Designing a minibinder against a bacterial sigma-70 factor

The target is a bacterial RNA polymerase sigma-70 factor: MGKEEFKRLFDTHFDAIRRYLYYRCSDTELASDVAQDLFTRIWEKQMDIDPLKDKALLYKMASDMIVSKFRRKKIEMNYAGSIVFTNDDSSVSDQVEYEELARKYSSTLVKMPEKQRTAYMMSREESLKYSEIAERLNISVKAVEKRMAGALELLRRELSI

The starting minibinder is: SSFEELERQIARTARIVERYEGRPSSPFLDWLYALLVKRVLERNADRLTAEELRRARRAARRRIRESGGGDPEAALRALDE

A model of the two together, with the target as the first chain:
Amino acid sequence: MGKEEFKRLFDTHFDAIRRYLYYRCSDTELASDVAQDLFTRIWEKQMDIDPLKDKALLYKMASDMIVSKFRRKKIEMNYAGSIVFTNDDSSVSDQVEYEELARKYSSTLVKMPEKQRTAYMMSREESLKYSEIAERLNISVKAVEKRMAGALELLRRELSI
Amino acid sequence: SSFEELERQIARTARIVERYEGRPSSPFLDWLYALLVKRVLERNADRLTAEELRRARRAARRRIRESGGGDPEAALRALDE
């Protein structure tokens, strides 16, 4: 693998892999460390990875590496930063309610089982179809549907909607 | 602060790259460091002033020049692209 091929793989997948790892572990520093280690290893081992055909292989490699280093943390502010809420002009009262909802949303994501959170965040933040999530995670579409249903039920219950 | 968090992210990037293959640095490791720092700067660009970003970039450029990696200009080009 040459520098140009490596750079294409890096430019295509580094940020997506880092975000995937963050969805799993809720730790921005650990996610960044593992993503960096993954791409350094791909180069050192001269792995022949196709950026379009080998997405599942990349996600499997990332998953294996984070499992060995996984730490559970509560990072409510990090999830609030990844949420997209309406940007309409609001009264001070609306601002306080928005902040309370964002905190509750973030705490719900932290409490959510990892598999449910990861599928939910890949759908919500990466705009991936369930089939695309299934491909990357090497699971069935039905498994993605089950994870999504669990995530949405928890959000509905915790946000009282 | 947001700038202190940026500095921690850059410092972690340096340590991860340095742990790989030991020392001293190499043209590849400096080039990879430049790619990673570029991503960190882009991720934080909307949270920092132009002066803070310039200061962080100067520090990264200095690290590349001081690394002894053998081809600092390739890494500097990657950082600036």
């Amino acid at each position: 693998m040459g520098k140009e091929e490596f750079k294409r793989l890096f430019d295509t997948h580094f940020d997506a892999i880092r975000r995937y790892l963050y969805y799993r572990c809720s730790d921005t520093e650990l996610a960044s460390d593992v993503a960096q280690d993954l791409f350094t290893r791909i180069w050192e081992k001269q792995m022949d990875i196709d950026p379009l055909k080998d997405k599942a292989l990349l996600y499997k490699m990332a998953s294996d590496m984070i499992v060995s280093k996984f730490r559970r943390k509560k990072i409510e502010m990090n999830y609030a930063g990844s949420i997209v809420f309406t940007n309409d002009d609001s009264s001070v009262s609306d601002q306080v309610e928005y902040e309370e909802l964002a905190r509750k949303y973030s705490s719900t994501l932290v409490k959510m089982p990892e598999k449910q959170r990861t599928a939910y965040m890949m759908s919500r933040e990466e705009s991936l179809k369930y089939s695309e999530i299934a491909e990357r995670l090497n699971i069935s579409v039905k498994a993605v549907e089950k994870r999504m249903a669990g995530a949405l039920e928890l959000l509905r219950r915790e946000l009282s909607i | 602060s947001s700038f202190e968090e940026l500095e921690r992210q850059i410092a972690r990037t340096a340590r991860i790259v340095e742990r790989y293959e030991g020392r001293p640095s190499s043209p590849f490791l400096d080039w990879l460091y430049a790619l990673l720092v570029k991503r960190v700067l882009e991720r934080n660009a909307d949270r920092l002033t132009a002066e803070e970003l310039r200061r962080a970039r100067r520090a990264a450029r200095r690290r590349i020049r001081e690394s002894g990696g053998g081809d600092p200009e390739a890494a500097l080009r990657a950082l600036d692209e």

The site is mostly helical, with aromatic target residues (F6, F10, F14, W43), acidic ones (E29, D33, D37, E44) and basic ones (K3, K7, R18). The binder meets it with its first two helices and the loop between them. All structures and binding effects here come from computation, and none has been measured. Each trial is compared with the parent sequence, the best design up to that point.

1. What does Y20I do? In the binder's first helix, Y20 rests against target T40 and hydrogen bonds to E44. Result: a predicted loss, with no reliable placement on the target. Isoleucine probably lacks the reach of tyrosine, and it has no hydroxyl for the hydrogen bond.

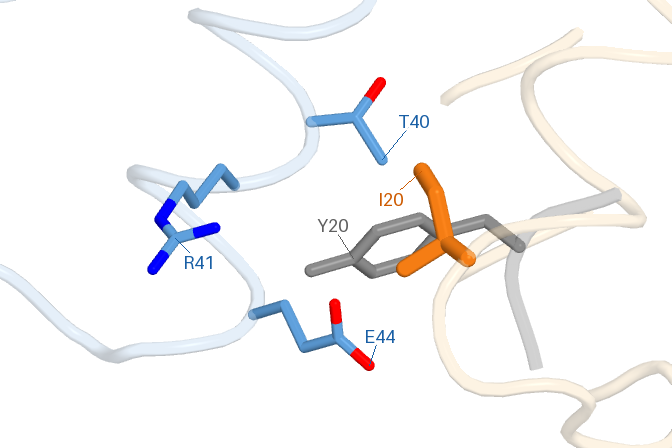
Y20I beside target T40, R41 and E44, with the old side chain gray, the new one orange and target residues blue. Throughout, dashed lines are the polar contacts of just the one model drawn; only those that persist from model to model count as bonds in the text.

2. How does Y33F fare? Binder Y33, in the second helix, makes no consistent contact with the target. Result: a large predicted gain, and the replacement is kept. F33 also stays off the target, but binder T13 now meets target Q36, I16 touches D37, and Y20 hydrogen bonds to D37. Removing the hydroxyl may help the binder's own helices settle, seating the first one better.

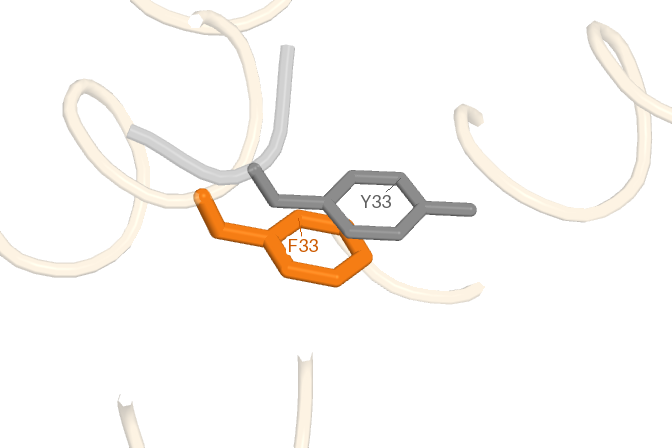
Y33F, with no target residue near enough to draw.

3. What happens with I16A and R19K together? In the first helix, I16 lies against target D33, Q36 and D37, while R19 forms a salt bridge with D37. Result: the predicted loss is large, and the binding mode becomes uncertain. Alanine offers less surface and lysine fewer hydrogen-bonding options, but their effects cannot be separated.

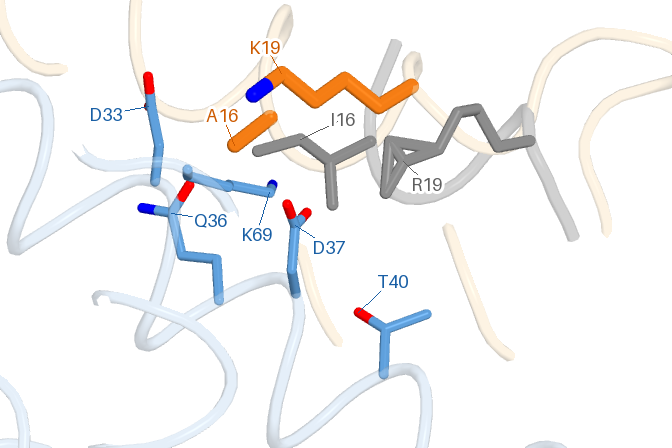
I16A and R19K with target D33, Q36, D37, T40 and K69.

4. What about F28I? This binder loop residue leans on target W43. Result: a large predicted loss, leaving no dependable pose. Isoleucine branches right next to the backbone, which may suit this loop poorly.

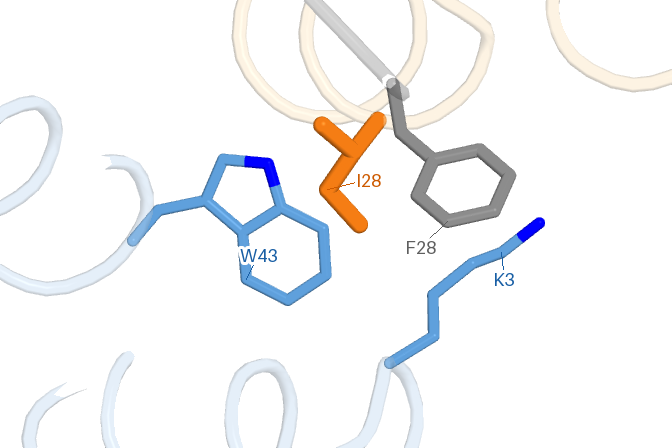
F28I laid onto the parent's pose, with target K3 and W43.

5. What comes of pairing S25G with A78E? Binder loop residue S25 grazes target E44, and A78, in the fourth helix, has no regular partner on the target. Result: the pair brings a predicted gain, and both are carried forward. G25 brushes W43 and E44, while E78 forms a salt bridge with target K7, which binder L35 and K38 also approach. The charge pair or a more flexible loop could be responsible.

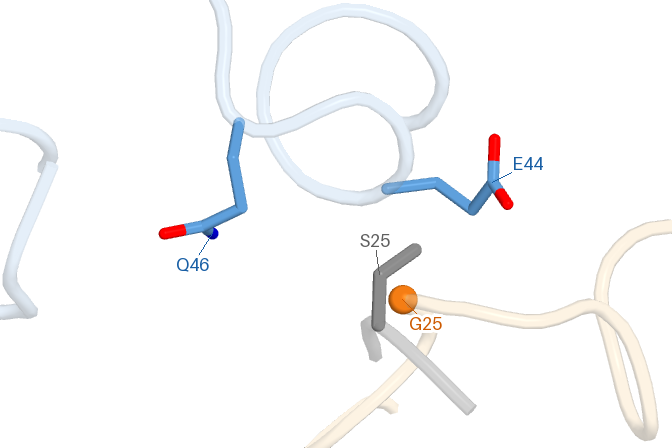
S25G near target E44 and Q46.

6. How does I16L compare? Binder I16 still sits against target D33, Q36 and D37. Result: a large predicted loss. Leucine keeps Q36 and D37 but trades D33 for T40, and binder R23 and W31 lose their packing against E44 and W43, respectively. The two side chains are the same size, so shape probably matters here.

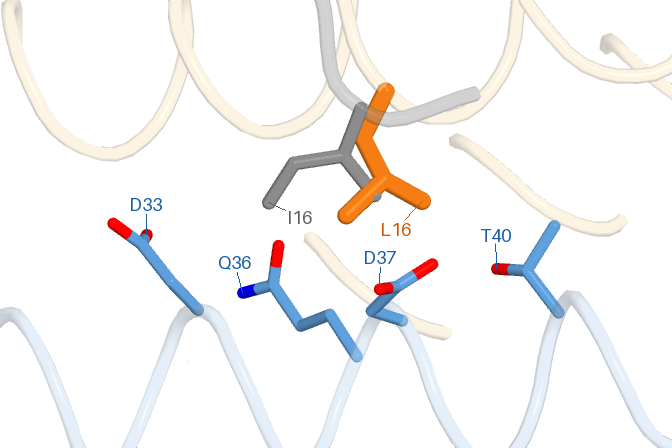
I16L with target D33, Q36, D37 and T40.

7. What follows from V17Q and Y20E? In the first helix, V17 only skims target T40, whereas Y20 hydrogen bonds to D37 and also contacts T40, R41 and E44. Result: together they give a large predicted loss. Q17 makes no lasting contact, and E20 sits near the similarly negative E44. Despite some new contacts elsewhere, binder T13 lets go of Q36 and I16 of D37. Repulsion and the missing ring are plausible causes, though V17Q may contribute.

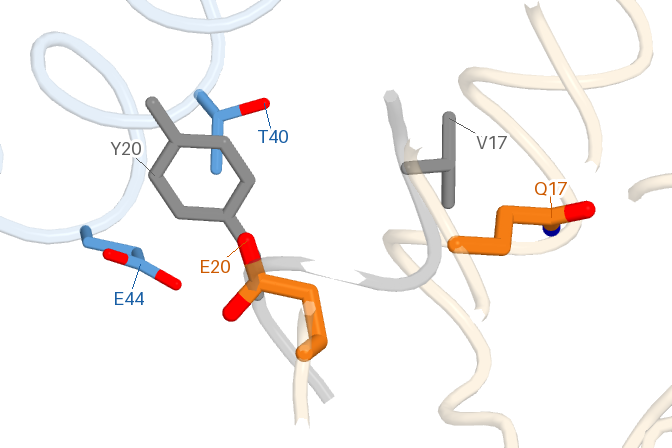
Y20E and V17Q with target T40 and E44, the parent laid onto the new pose.

8. What does F28N do? The binder's F28 ring now touches target K3 and W43. Result: a predicted gain, making this the new parent sequence. N28 engages W43 through a backbone hydrogen bond, and neighboring P27 settles against W43, E44 and Q46. Since isoleucine fared poorly here, the loop conformation that a residue allows may count for more than hydrophobic bulk.

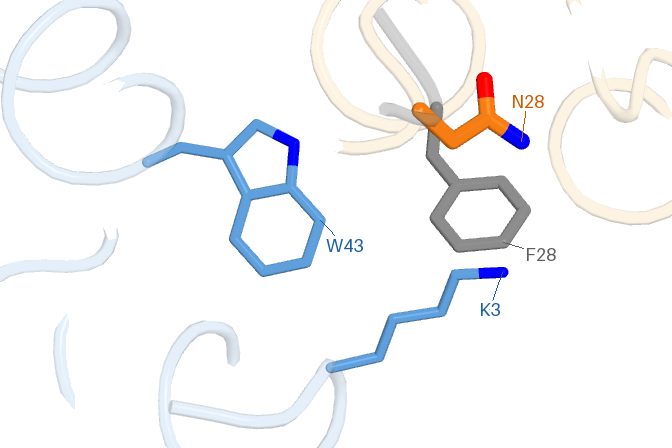
F28N beside target K3 and W43.

9. What is the effect of P27E? In the binder's loop, P27 nestles against target W43, E44 and Q46. Result: essentially no predicted change, so proline stays. E27 takes over the backbone hydrogen bond to W43, while N28 touches K3. The loop appears to have more than one way to hold W43.

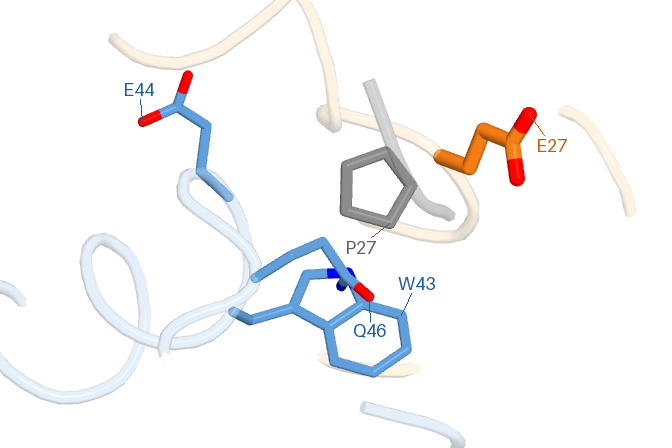
P27E with target W43, E44 and Q46.

10. How does R43L fare? Binder R43, in the second helix, hydrogen bonds to target S32 and lies against R18, another positive residue. Result: predicted binding holds about level, and the parent is retained. L43 still touches R18, while binder L36 loses target F14. Relief from repulsion may offset the lost contacts.

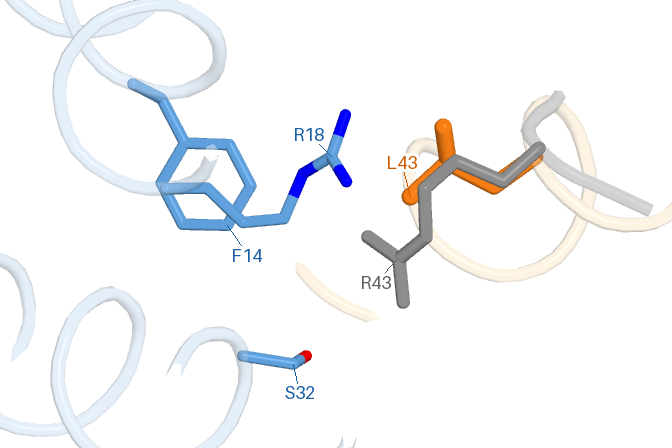
R43L with target F14, R18 and S32.

11. And R23Q? This binder loop arginine forms a salt bridge with target E44 but also lies near the positive K45. Result: neither a predicted gain nor a loss, so R23 remains. Q23 has no stable contact with the target. Attraction and repulsion may have roughly canceled.

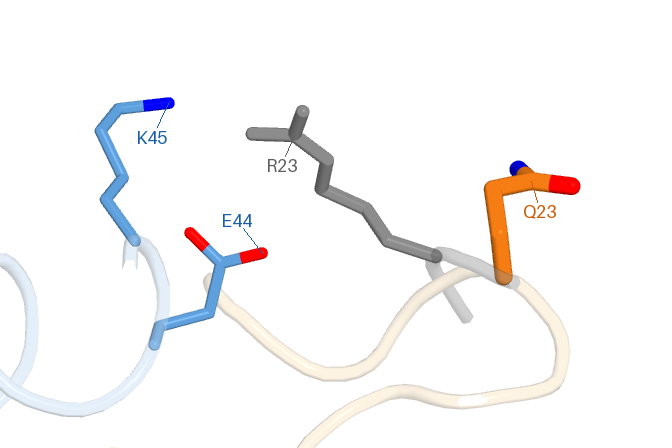
R23Q near target E44 and K45.

12. What do N28L and W31R do together? Binder N28 has its backbone hydrogen bond with target W43, and W31, in the second helix, spans K3, F6, K7 and W43. Result: a large predicted loss, without a trustworthy docked arrangement. Arginine would bring positive charge toward two lysines, and leucine may disturb the loop. Either could be the cause.

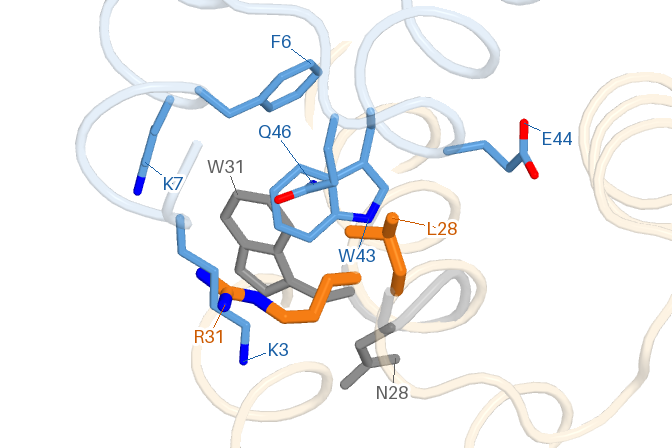
W31R and N28L laid onto the parent's pose, with target K3, F6, K7, W43, E44 and Q46.

13. What about K38D? Binder K38, in the second helix, puts a positive charge near target K7. Result: little predicted difference, and the replacement is not kept. D38 finds no regular partner on the target. Binder R8 gains a salt bridge with target E29, but E78 loses its bridge with K7, so the changes may balance.

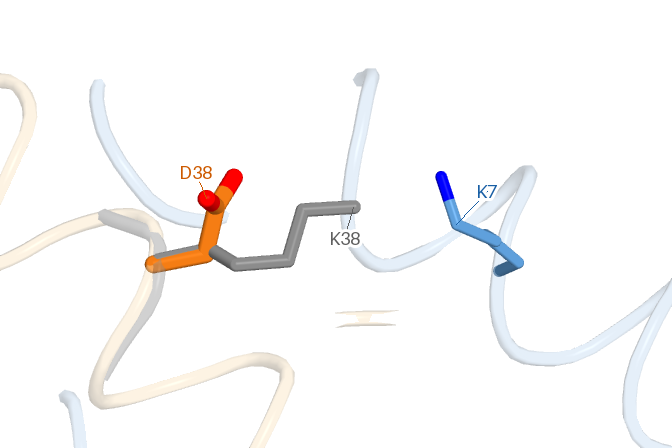
K38D near target K7.

14. How does W31Q compare? Binder W31 covers target F6 and W43 and touches K3 and K7. Result: on its own, this replacement causes a large predicted loss. Q31 holds no consistent contact with the target. A smaller, polar side chain probably cannot stand in for the broad ring on this aromatic patch.

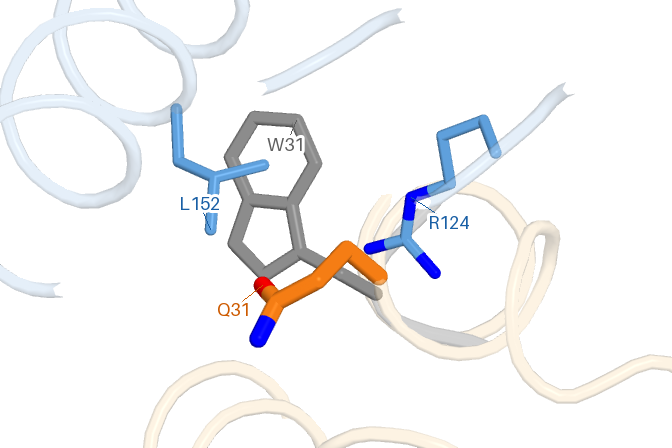
W31Q with target R124 and L152, the parent laid onto the new pose.

15. What happens with L29I and E78K? Binder L29, in the second helix, lightly contacts target T40, W43 and E44, and E78 pairs with K7. Result: the predicted loss is large, and the binder's position is unresolved. The charge reversal could repel K7, or isoleucine could fit the helix poorly. Neither is tested alone.

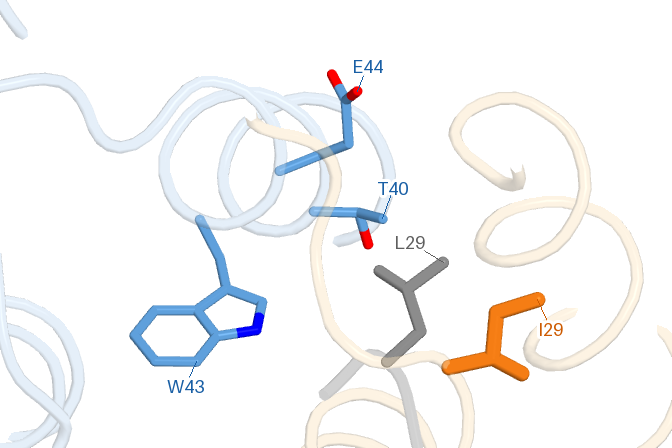
L29I laid onto the parent's pose, with target T40, W43 and E44.

16. What comes of combining I16K with K38D? Binder I16 contacts target D33, Q36 and D37, and K38 lies near K7. Result: a predicted loss, so the parent stands. K16 forms salt bridges with D33 and D37, and D38 stays off the target. However, binder Y20 loses its hold on D37, R12 its packing against E29, and E5 nears the negative E29. K38D alone changed little, which points to I16K, whose salt bridges may come at its neighbors' expense.

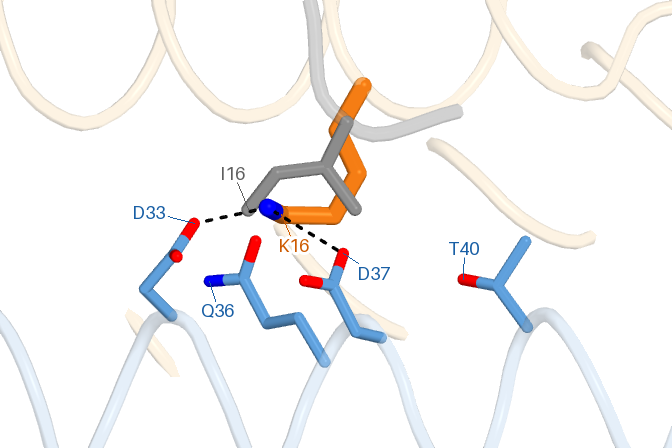
I16K with target D33, Q36, D37 and T40.

The best design carries S25G, F28N, Y33F and A78E. It shows a large predicted gain over the start and has a confidently modelled interface.

Its sequence is: SSFEELERQIARTARIVERYEGRPGSPNLDWLFALLVKRVLERNADRLTAEELRRARRAARRRIRESGGGDPEAALRELDE

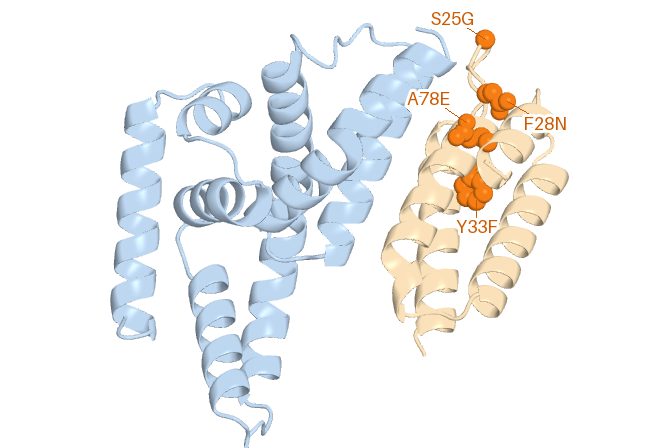
The final complex, with the target pale blue, the binder pale orange and the side chains that differ from the start as orange spheres.

What does this target want from a binder? The predictions favor isoleucine at binder position 16 against target D33, Q36 and D37, tyrosine at 20 reaching from D37 to E44, and tryptophan at 31 over F6 and W43. Binder L32, L35 and L36 cover more of the aromatic patch, and R12, R19 and R39 pair with acidic residues, though none of these was varied alone.

The predictions also favor asparagine at 28 for a loop that meets W43, and phenylalanine at 33, away from the interface. Glycine at 25 and glutamate at 78 are supported as a pair, while positions 23, 27, 38 and 43 tolerate the replacements tried. They argue against isoleucine at 28, giving up the rings at 20 or 31, and reshaping position 16, even when that adds salt bridges.